Designing a nanobody against a Rhodococcus VOC domain-containing protein

The site on this VOC domain-containing protein from Rhodococcus poses a problem of mixed chemistry. Along one strand, acidic and basic side chains sit beside greasy ones, so a binder must cover nonpolar surface without stranding charges.

Target sequence: MLGEISHIGILVNDLTSSLTCWTELFGYLEVDRIEVPVEGVRSAFVSTGHARGNGTLIELIEPIDPTDETSVITKRLASKGPGVFHIAILADDPAAESARLRAAGLTVIDLPAADSNGPRAVIHPKDADGVLIEILAVNRRGDVVRDCSG

Starting nanobody (VHH): QVQLVESGGGLVQAGDSLRLSCAASGRTESVIATGWFRQALGKEREFVAVIKRYTGFIYYTDSVKGRFTISRDNAKNTVYLQMNSLKPEDTAVYYCARADSVGDLPYDSEGYYDYWGQGTQVTVSS

Predicted complex (target, then binder):
Amino acid sequence: MLGEISHIGILVNDLTSSLTCWTELFGYLEVDRIEVPVEGVRSAFVSTGHARGNGTLIELIEPIDPTDETSVITKRLASKGPGVFHIAILADDPAAESARLRAAGLTVIDLPAADSNGPRAVIHPKDADGVLIEILAVNRRGDVVRDCSG
Amino acid sequence: QVQLVESGGGLVQAGDSLRLSCAASGRTESVIATGWFRQALGKEREFVAVIKRYTGFIYYTDSVKGRFTISRDNAKNTVYLQMNSLKPEDTAVYYCARADSVGDLPYDSEGYYDYWGQGTQVTVSS
């Protein structure tokens, strides 16, 4: 089954300016930065749980090359401007959920795993009320290794 | 004051497994990432693995992918490195490192991390 929201992704024109707003003005804690070259994006994550670390994450996303007019992200930003881009939802088994949703008639696109963080999929916005939904594996590689002698 | 203590090192044969532990004390609520580095005799210290606390993202250096697994137990404030299929070239002092804030440096650079453990020796004989 689909699980909890991992994060809400927001396209921005300039990550540095947006981080200043989300951290200094809104008071949220920056907790991660990533680049995903295969998708042409650079992201920063802020936690809405502040220092507690238990809140929903916001991913602020900018194109790595804002002049690359072949980039889907650059084109999307140019045509519609900044704003909420996607909702990421956790699943224990993204491949099983992708298969189930396709069998129900939805357009689901499988994406290759980004490093060691497991498989991903996206539900096309036409089948999700105009929202791009990303399905992420729960990254249990980082969870407790119980009963493992150290 | 933040302290990191590694344990679990030792002498093993090629093909064996070891699990390293990094126990943290002090301000554990501010951690954003915990990583492992290693330094072989006569070489520069190199990145091995990192786990990001909030996103759960995990990264490995290429030479250990598929053999090493980083994991965490937040209740014990401990991060582990499970090392399987060990090779003589894995012989090194292994260091735990912790970052408490995001900066401009990448996670595979030493400057990303604010606190370091003392290191634990891993020796893999052929």

All structures and binding outcomes here come from computation, and none is measured. Residues are numbered sequentially along each chain rather than by an antibody scheme. Every swap is in the binder, and each variant is built on and compared with the best design so far, called the reference.

1. Phe57, in the binder's CDR2 loop, rests against the target's Ile34, Phe45 and Asn117. How would Phe57→Arg change the modelled interaction? Prediction: it would strengthen it. As the binder repositions, arginine keeps the Ile34 and Asn117 contacts and forms a salt bridge with the target's Asp115, despite nearing its positive Arg140. A long side chain with a charged tip probably suits this greasy and acidic patch. This variant becomes the reference.

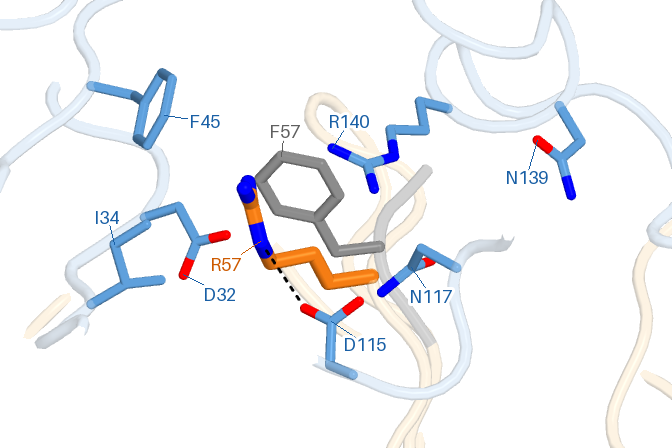
Phe57→Arg, with the old side chain gray, the new one orange and target residues, including Ile34, Phe45 and Asp115, blue. Each close-up shows one of several predicted models, with close polar atoms joined by dashes; a bond that most other predictions lack is treated as absent in the text.

2. Tyr59, also in CDR2, only grazes the target's Ile34, Asp115 and Ser116. Could Tyr59→Leu cost the binder some predicted grip? Prediction: no, the grip stays about as before. Leucine makes no lasting contact, suggesting that the ring contributes little.

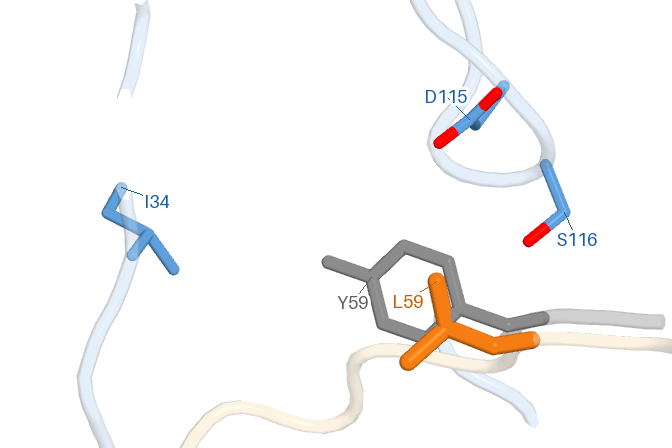
Tyr59→Leu with the target's Ile34, Asp115 and Ser116.

3. Leu105, in CDR3, has no stable contact with the target. Judge the Leu105→Lys variant: does computed binding drop? Prediction: no, it holds steady. Lysine finds no partner either, which probably explains why the added charge matters so little.

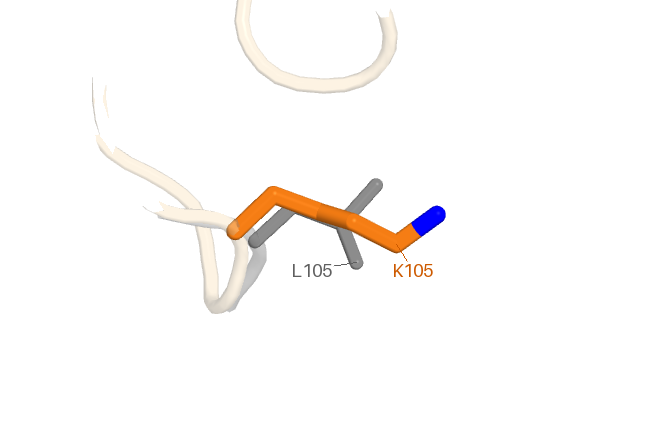
Leu105→Lys, with no target residue near enough to draw.

4. Thr55, in CDR2, hydrogen-bonds to the target's Asp32 and lies against Asp32 and Phe45. Assume Thr55→Leu is introduced: is binding predicted to drop? Prediction: yes, it drops. The binder shifts, and leucine touches the target's Phe45 and Leu57 but has no hydroxyl to offer Asp32. Greasy contact apparently cannot replace that bond, so Thr55 stays.

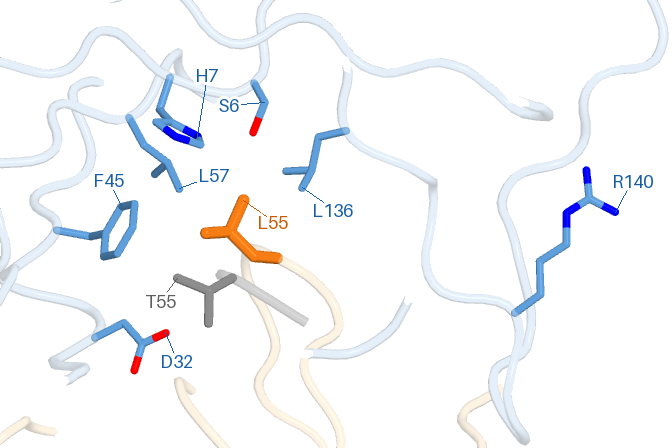
Thr55→Leu with target residues including Asp32, Phe45 and Leu57.

5. Glu29, in CDR1, brushes the target's His50 and Ala51. If the reference acquires Glu29→Arg, which way does predicted binding move? Prediction: probably nowhere. Arginine makes no steady contact, so this position seems peripheral. The binder's Arg57 also loses its bridge to Asp115, hinting that this particular pairing is dispensable.

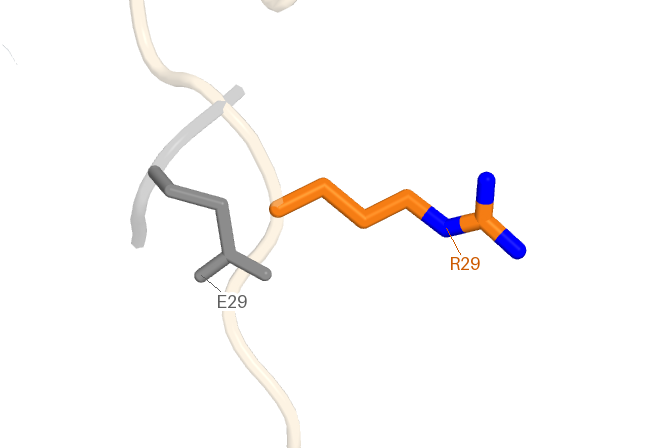
Glu29→Arg, with the old binder laid onto the new pose and no target residue near enough to draw.

6. Gly56, in CDR2, shares a backbone hydrogen bond with the target's Arg140. How would Gly56→Leu change the modelled interaction? Prediction: it likely wouldn't. The bond disappears and leucine skims the target's Val138 and Asn139. The binder settles differently, which may be how it accommodates the bulk.

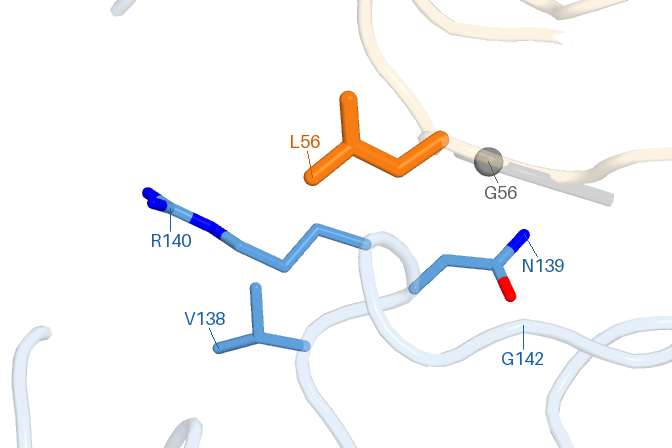
Gly56→Leu with the target's Val138, Asn139, Arg140 and Gly142.

7. The binder's Tyr59 still lies loosely beside the target's Ile34, Asp115 and Ser116. Could Tyr59→Glu loosen the predicted grip? Prediction: no, it stays much the same. Glutamate puts a negative charge near Asp115, but any repulsion seems mild, perhaps because water screens it at the interface's edge.

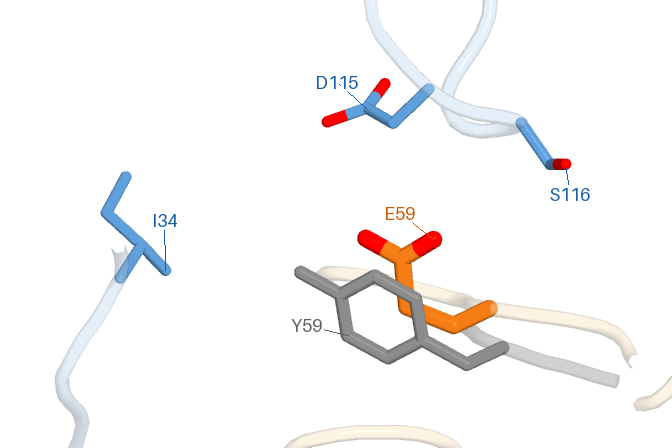
Tyr59→Glu with the target's Ile34, Asp115 and Ser116.

8. Gly56→Gln, Ile58→Ala and Tyr59→Trp come together in CDR2. Gly56 bonds to the backbone of the target's Arg140, Ile58 makes backbone hydrogen bonds to Ser116 and Asn117 and touches Val145, and Tyr59 makes only glancing contacts. Does computed binding drop? Prediction: yes, steeply. In a shifted pose, Gln56 meets the target's Val138, while Ala58 and Trp59 merely graze Arg141 and Asp147. Losing those backbone bonds may matter, but no single swap can be blamed.

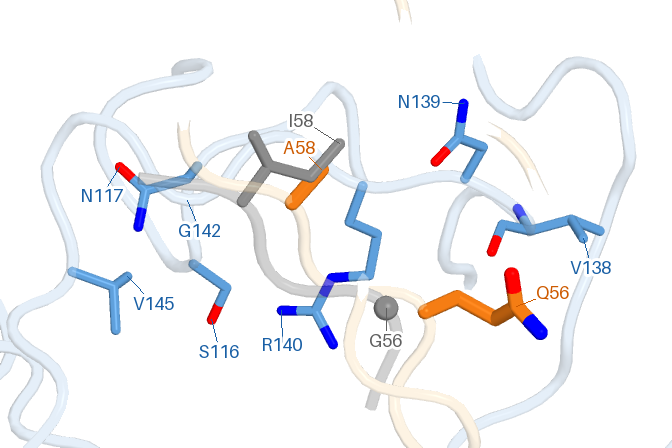
Gly56→Gln and Ile58→Ala with target residues including Ser116, Asn117, Val138, Arg140 and Val145.

9. In CDR2, Arg53 brushes the target's Gly53, Arg141 and Gly142; Tyr54 covers its Val31, Ser47, His50, Gly53 and Leu57; and Arg57 bridges to its Asp115. Assume Arg53→Glu, Tyr54→Met and Arg57→Val are introduced: is binding predicted to drop? Prediction: yes, sharply. Glu53 has no steady partner, Met54 lies against the target's Val31 and residues 51 to 53, and Val57 scarcely reaches Asn117. Trading away two positive charges beside acidic residues is a plausible cause, though the swaps are not separated.

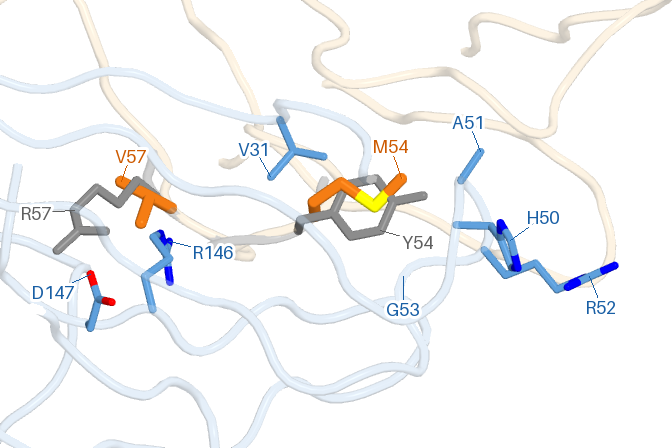
Tyr54→Met and Arg57→Val with target residues including Val31, His50, Ala51, Arg52 and Gly53.

10. The binder's Tyr54 spreads over the patch around the target's Val31, while in CDR3 Gly103 skims the target's Arg33 and Leu105 has no partner. With Tyr54→Ile, Gly103→Tyr and Leu105→Lys, which way does predicted binding move? Prediction: it stays roughly flat. Ile54 keeps only Val31 and Gly53, and neither new CDR3 residue engages the target. The repositioned binder gains a hydrogen bond from its Arg53 to the target's Ala51 backbone, possibly offsetting the smaller footprint. The reference is unchanged.

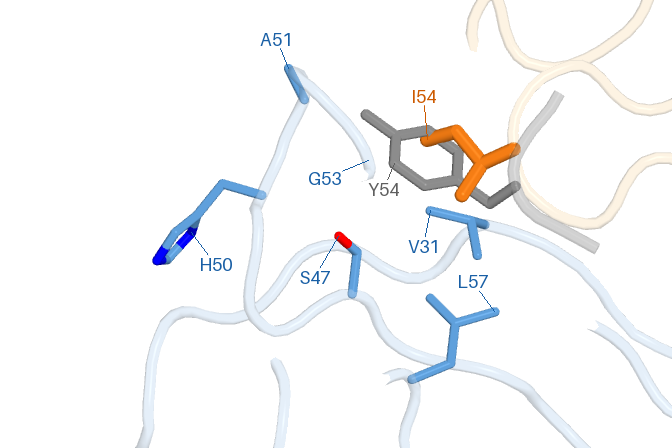
Tyr54→Ile with target residues including Val31, His50, Ala51 and Gly53.

11. How would Tyr59→His, replacing the binder ring that grazes the target's Ile34, Asp115 and Ser116, change the modelled interaction? Prediction: it likely wouldn't. Histidine just brushes Asp115, again suggesting that little depends on this side chain in this pose.

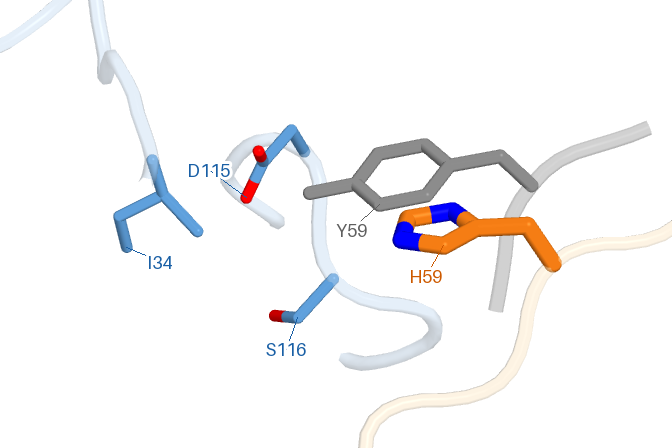
Tyr59→His with the target's Ile34, Asp115 and Ser116.

12. The binder's Tyr54 covers the target's Val31 patch, Tyr59 lightly meets the Asp115 region, and Gly103 skims Arg33. Could Tyr54→Ile, Tyr59→Thr and Gly103→Tyr together cost some predicted grip? Prediction: no, the grip tightens. The binder shifts, with Ile54 on the target's Val31 and Gly53, Thr59 grazing its terminal Cys148, Ser149 and Gly150, and Tyr103 unengaged. The binder's Arg53 again bonds to the Ala51 backbone. Comparison with variant 10 hints that Thr59 helps in this setting, but position 105 also differs, and the contacts do not explain the gain. This variant becomes the reference, carrying all three swaps forward.

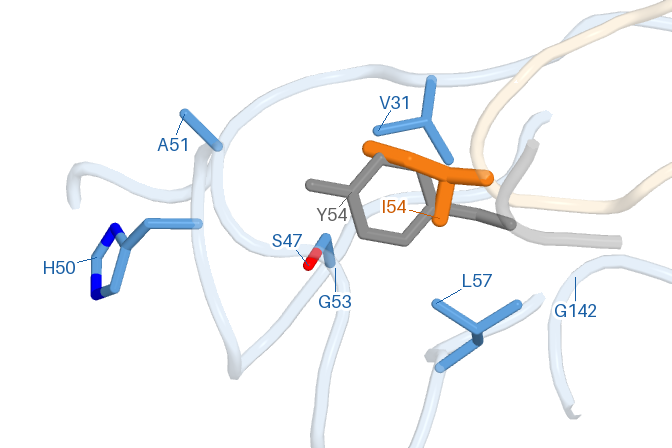
Tyr54→Ile with target residues including Val31, Ala51, Gly53 and Leu57.

13. In the new reference, Thr55 hydrogen-bonds to the target's Asp32 and the Gly142 backbone, Ile58 brushes Ser116 and Cys148, and CDR3's Val102 lies along the target strand from Glu30 to Arg33. Judge Thr55→Tyr, Ile58→Met and Val102→Arg together: does computed binding drop? Prediction: yes, it drops a long way. The variant cannot be placed reliably, so its contacts are unknown. Bulky replacements for two small, well-seated side chains may crowd the interface.

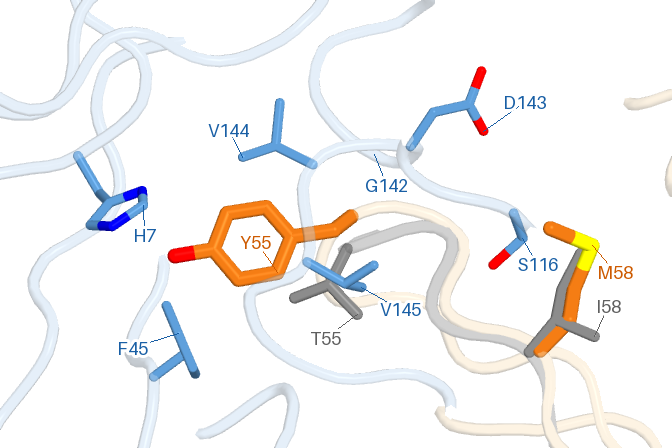
Thr55→Tyr and Ile58→Met, with the variant laid onto the earlier design's pose, beside target residues including Phe45, Ser116 and Gly142.

14. The binder's Ile32, in CDR1, leans on the target's Val31. Assume Ile32→Leu is introduced: is binding predicted to drop? Prediction: no, it stays level. Leucine keeps the contact through a change in pose, so either greasy shape seems to serve.

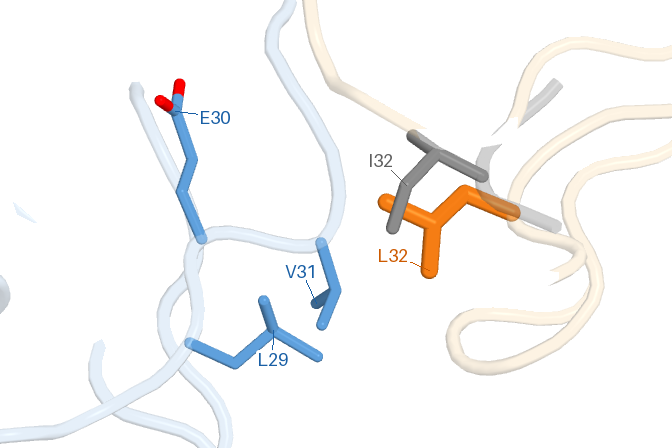
Ile32→Leu with the target's Leu29, Glu30 and Val31.

15. The binder's Arg57 now forms a salt bridge with the target's Asp32 and rests against Ile34 and Val145. If the reference acquires Arg57→Tyr, which way does predicted binding move? Prediction: far downward. In an altered pose, tyrosine touches the target's Ile34, Asp115 and Asn117 but cannot form a salt bridge. Both aromatic residues tried here fare worse than arginine, suggesting that the charge matters.

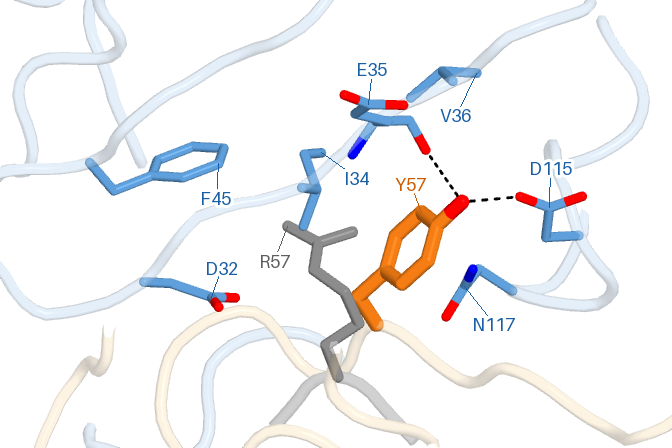
Arg57→Tyr with target residues including Asp32, Ile34, Asp115 and Asn117.

16. The binder's Thr55 and Arg57 both engage the target's Asp32, and Val102 lines the same strand. How would Thr55→Leu, Arg57→Glu and Val102→Arg change the modelled interaction? Prediction: they would weaken it greatly. No dependable pose emerges. Plausibly Asp32 loses two partners and faces a like charge, while the binder's Arg102 would sit near the target's Arg33, but the individual effects are unknown.

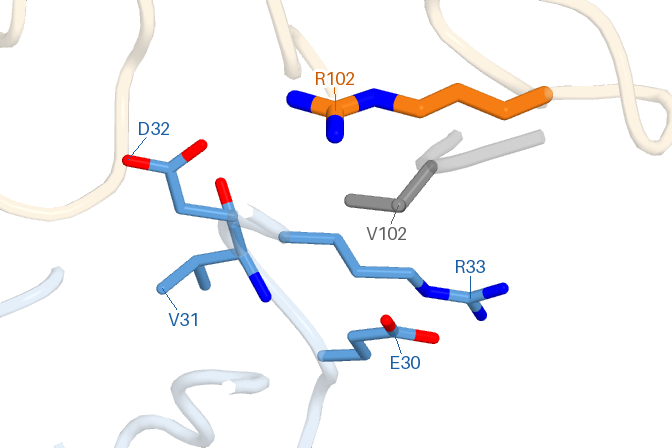
Val102→Arg, with the variant laid onto the earlier design's pose, beside the target's Glu30, Val31, Asp32 and Arg33.

The best design overall is variant 12, which differs from the start by Tyr54→Ile, Phe57→Arg, Tyr59→Thr and Gly103→Tyr. It is predicted to bind far better than the starting nanobody, though its modelled interface is only moderately certain.

Final sequence: QVQLVESGGGLVQAGDSLRLSCAASGRTESVIATGWFRQALGKEREFVAVIKRITGRITYTDSVKGRFTISRDNAKNTVYLQMNSLKPEDTAVYYCARADSVYDLPYDSEGYYDYWGQGTQVTVSS

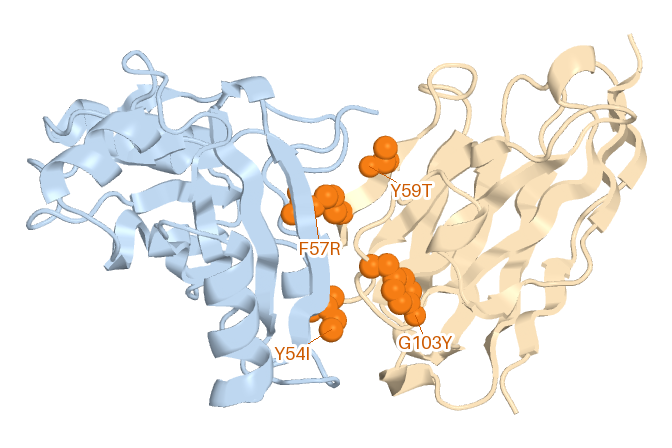
The whole final complex, with the target pale blue, the binder pale orange and side chains that differ from the start as orange spheres.

The predictions favor a binder built around the target strand from Glu30 to Ile34, above all Asp32. That aspartate takes salt bridges from the binder's Lys52 and Arg57 and a hydrogen bond from Thr55, so position 57 appears to need a long, positive side chain and position 55 a small one with a hydroxyl. The target's Val31 accepts greasy partners: isoleucine or leucine at binder position 32, and isoleucine or tyrosine at 54. The binder's Arg53 bonds to the target's Ala51 backbone, its compact Val102 lies along the strand, and its Asp104 pairs with the target's Arg33, although none of these three is tested alone.

Binder positions 29, 56, 59 and 105 tolerate the single swaps tried. The predictions argue against aromatic residues at 57 and leucine at 55. Less firmly, because the evidence comes from combined swaps, they also discourage removing positive charge from CDR2, changing 56, 58 and 59 at once, and placing arginine at 102.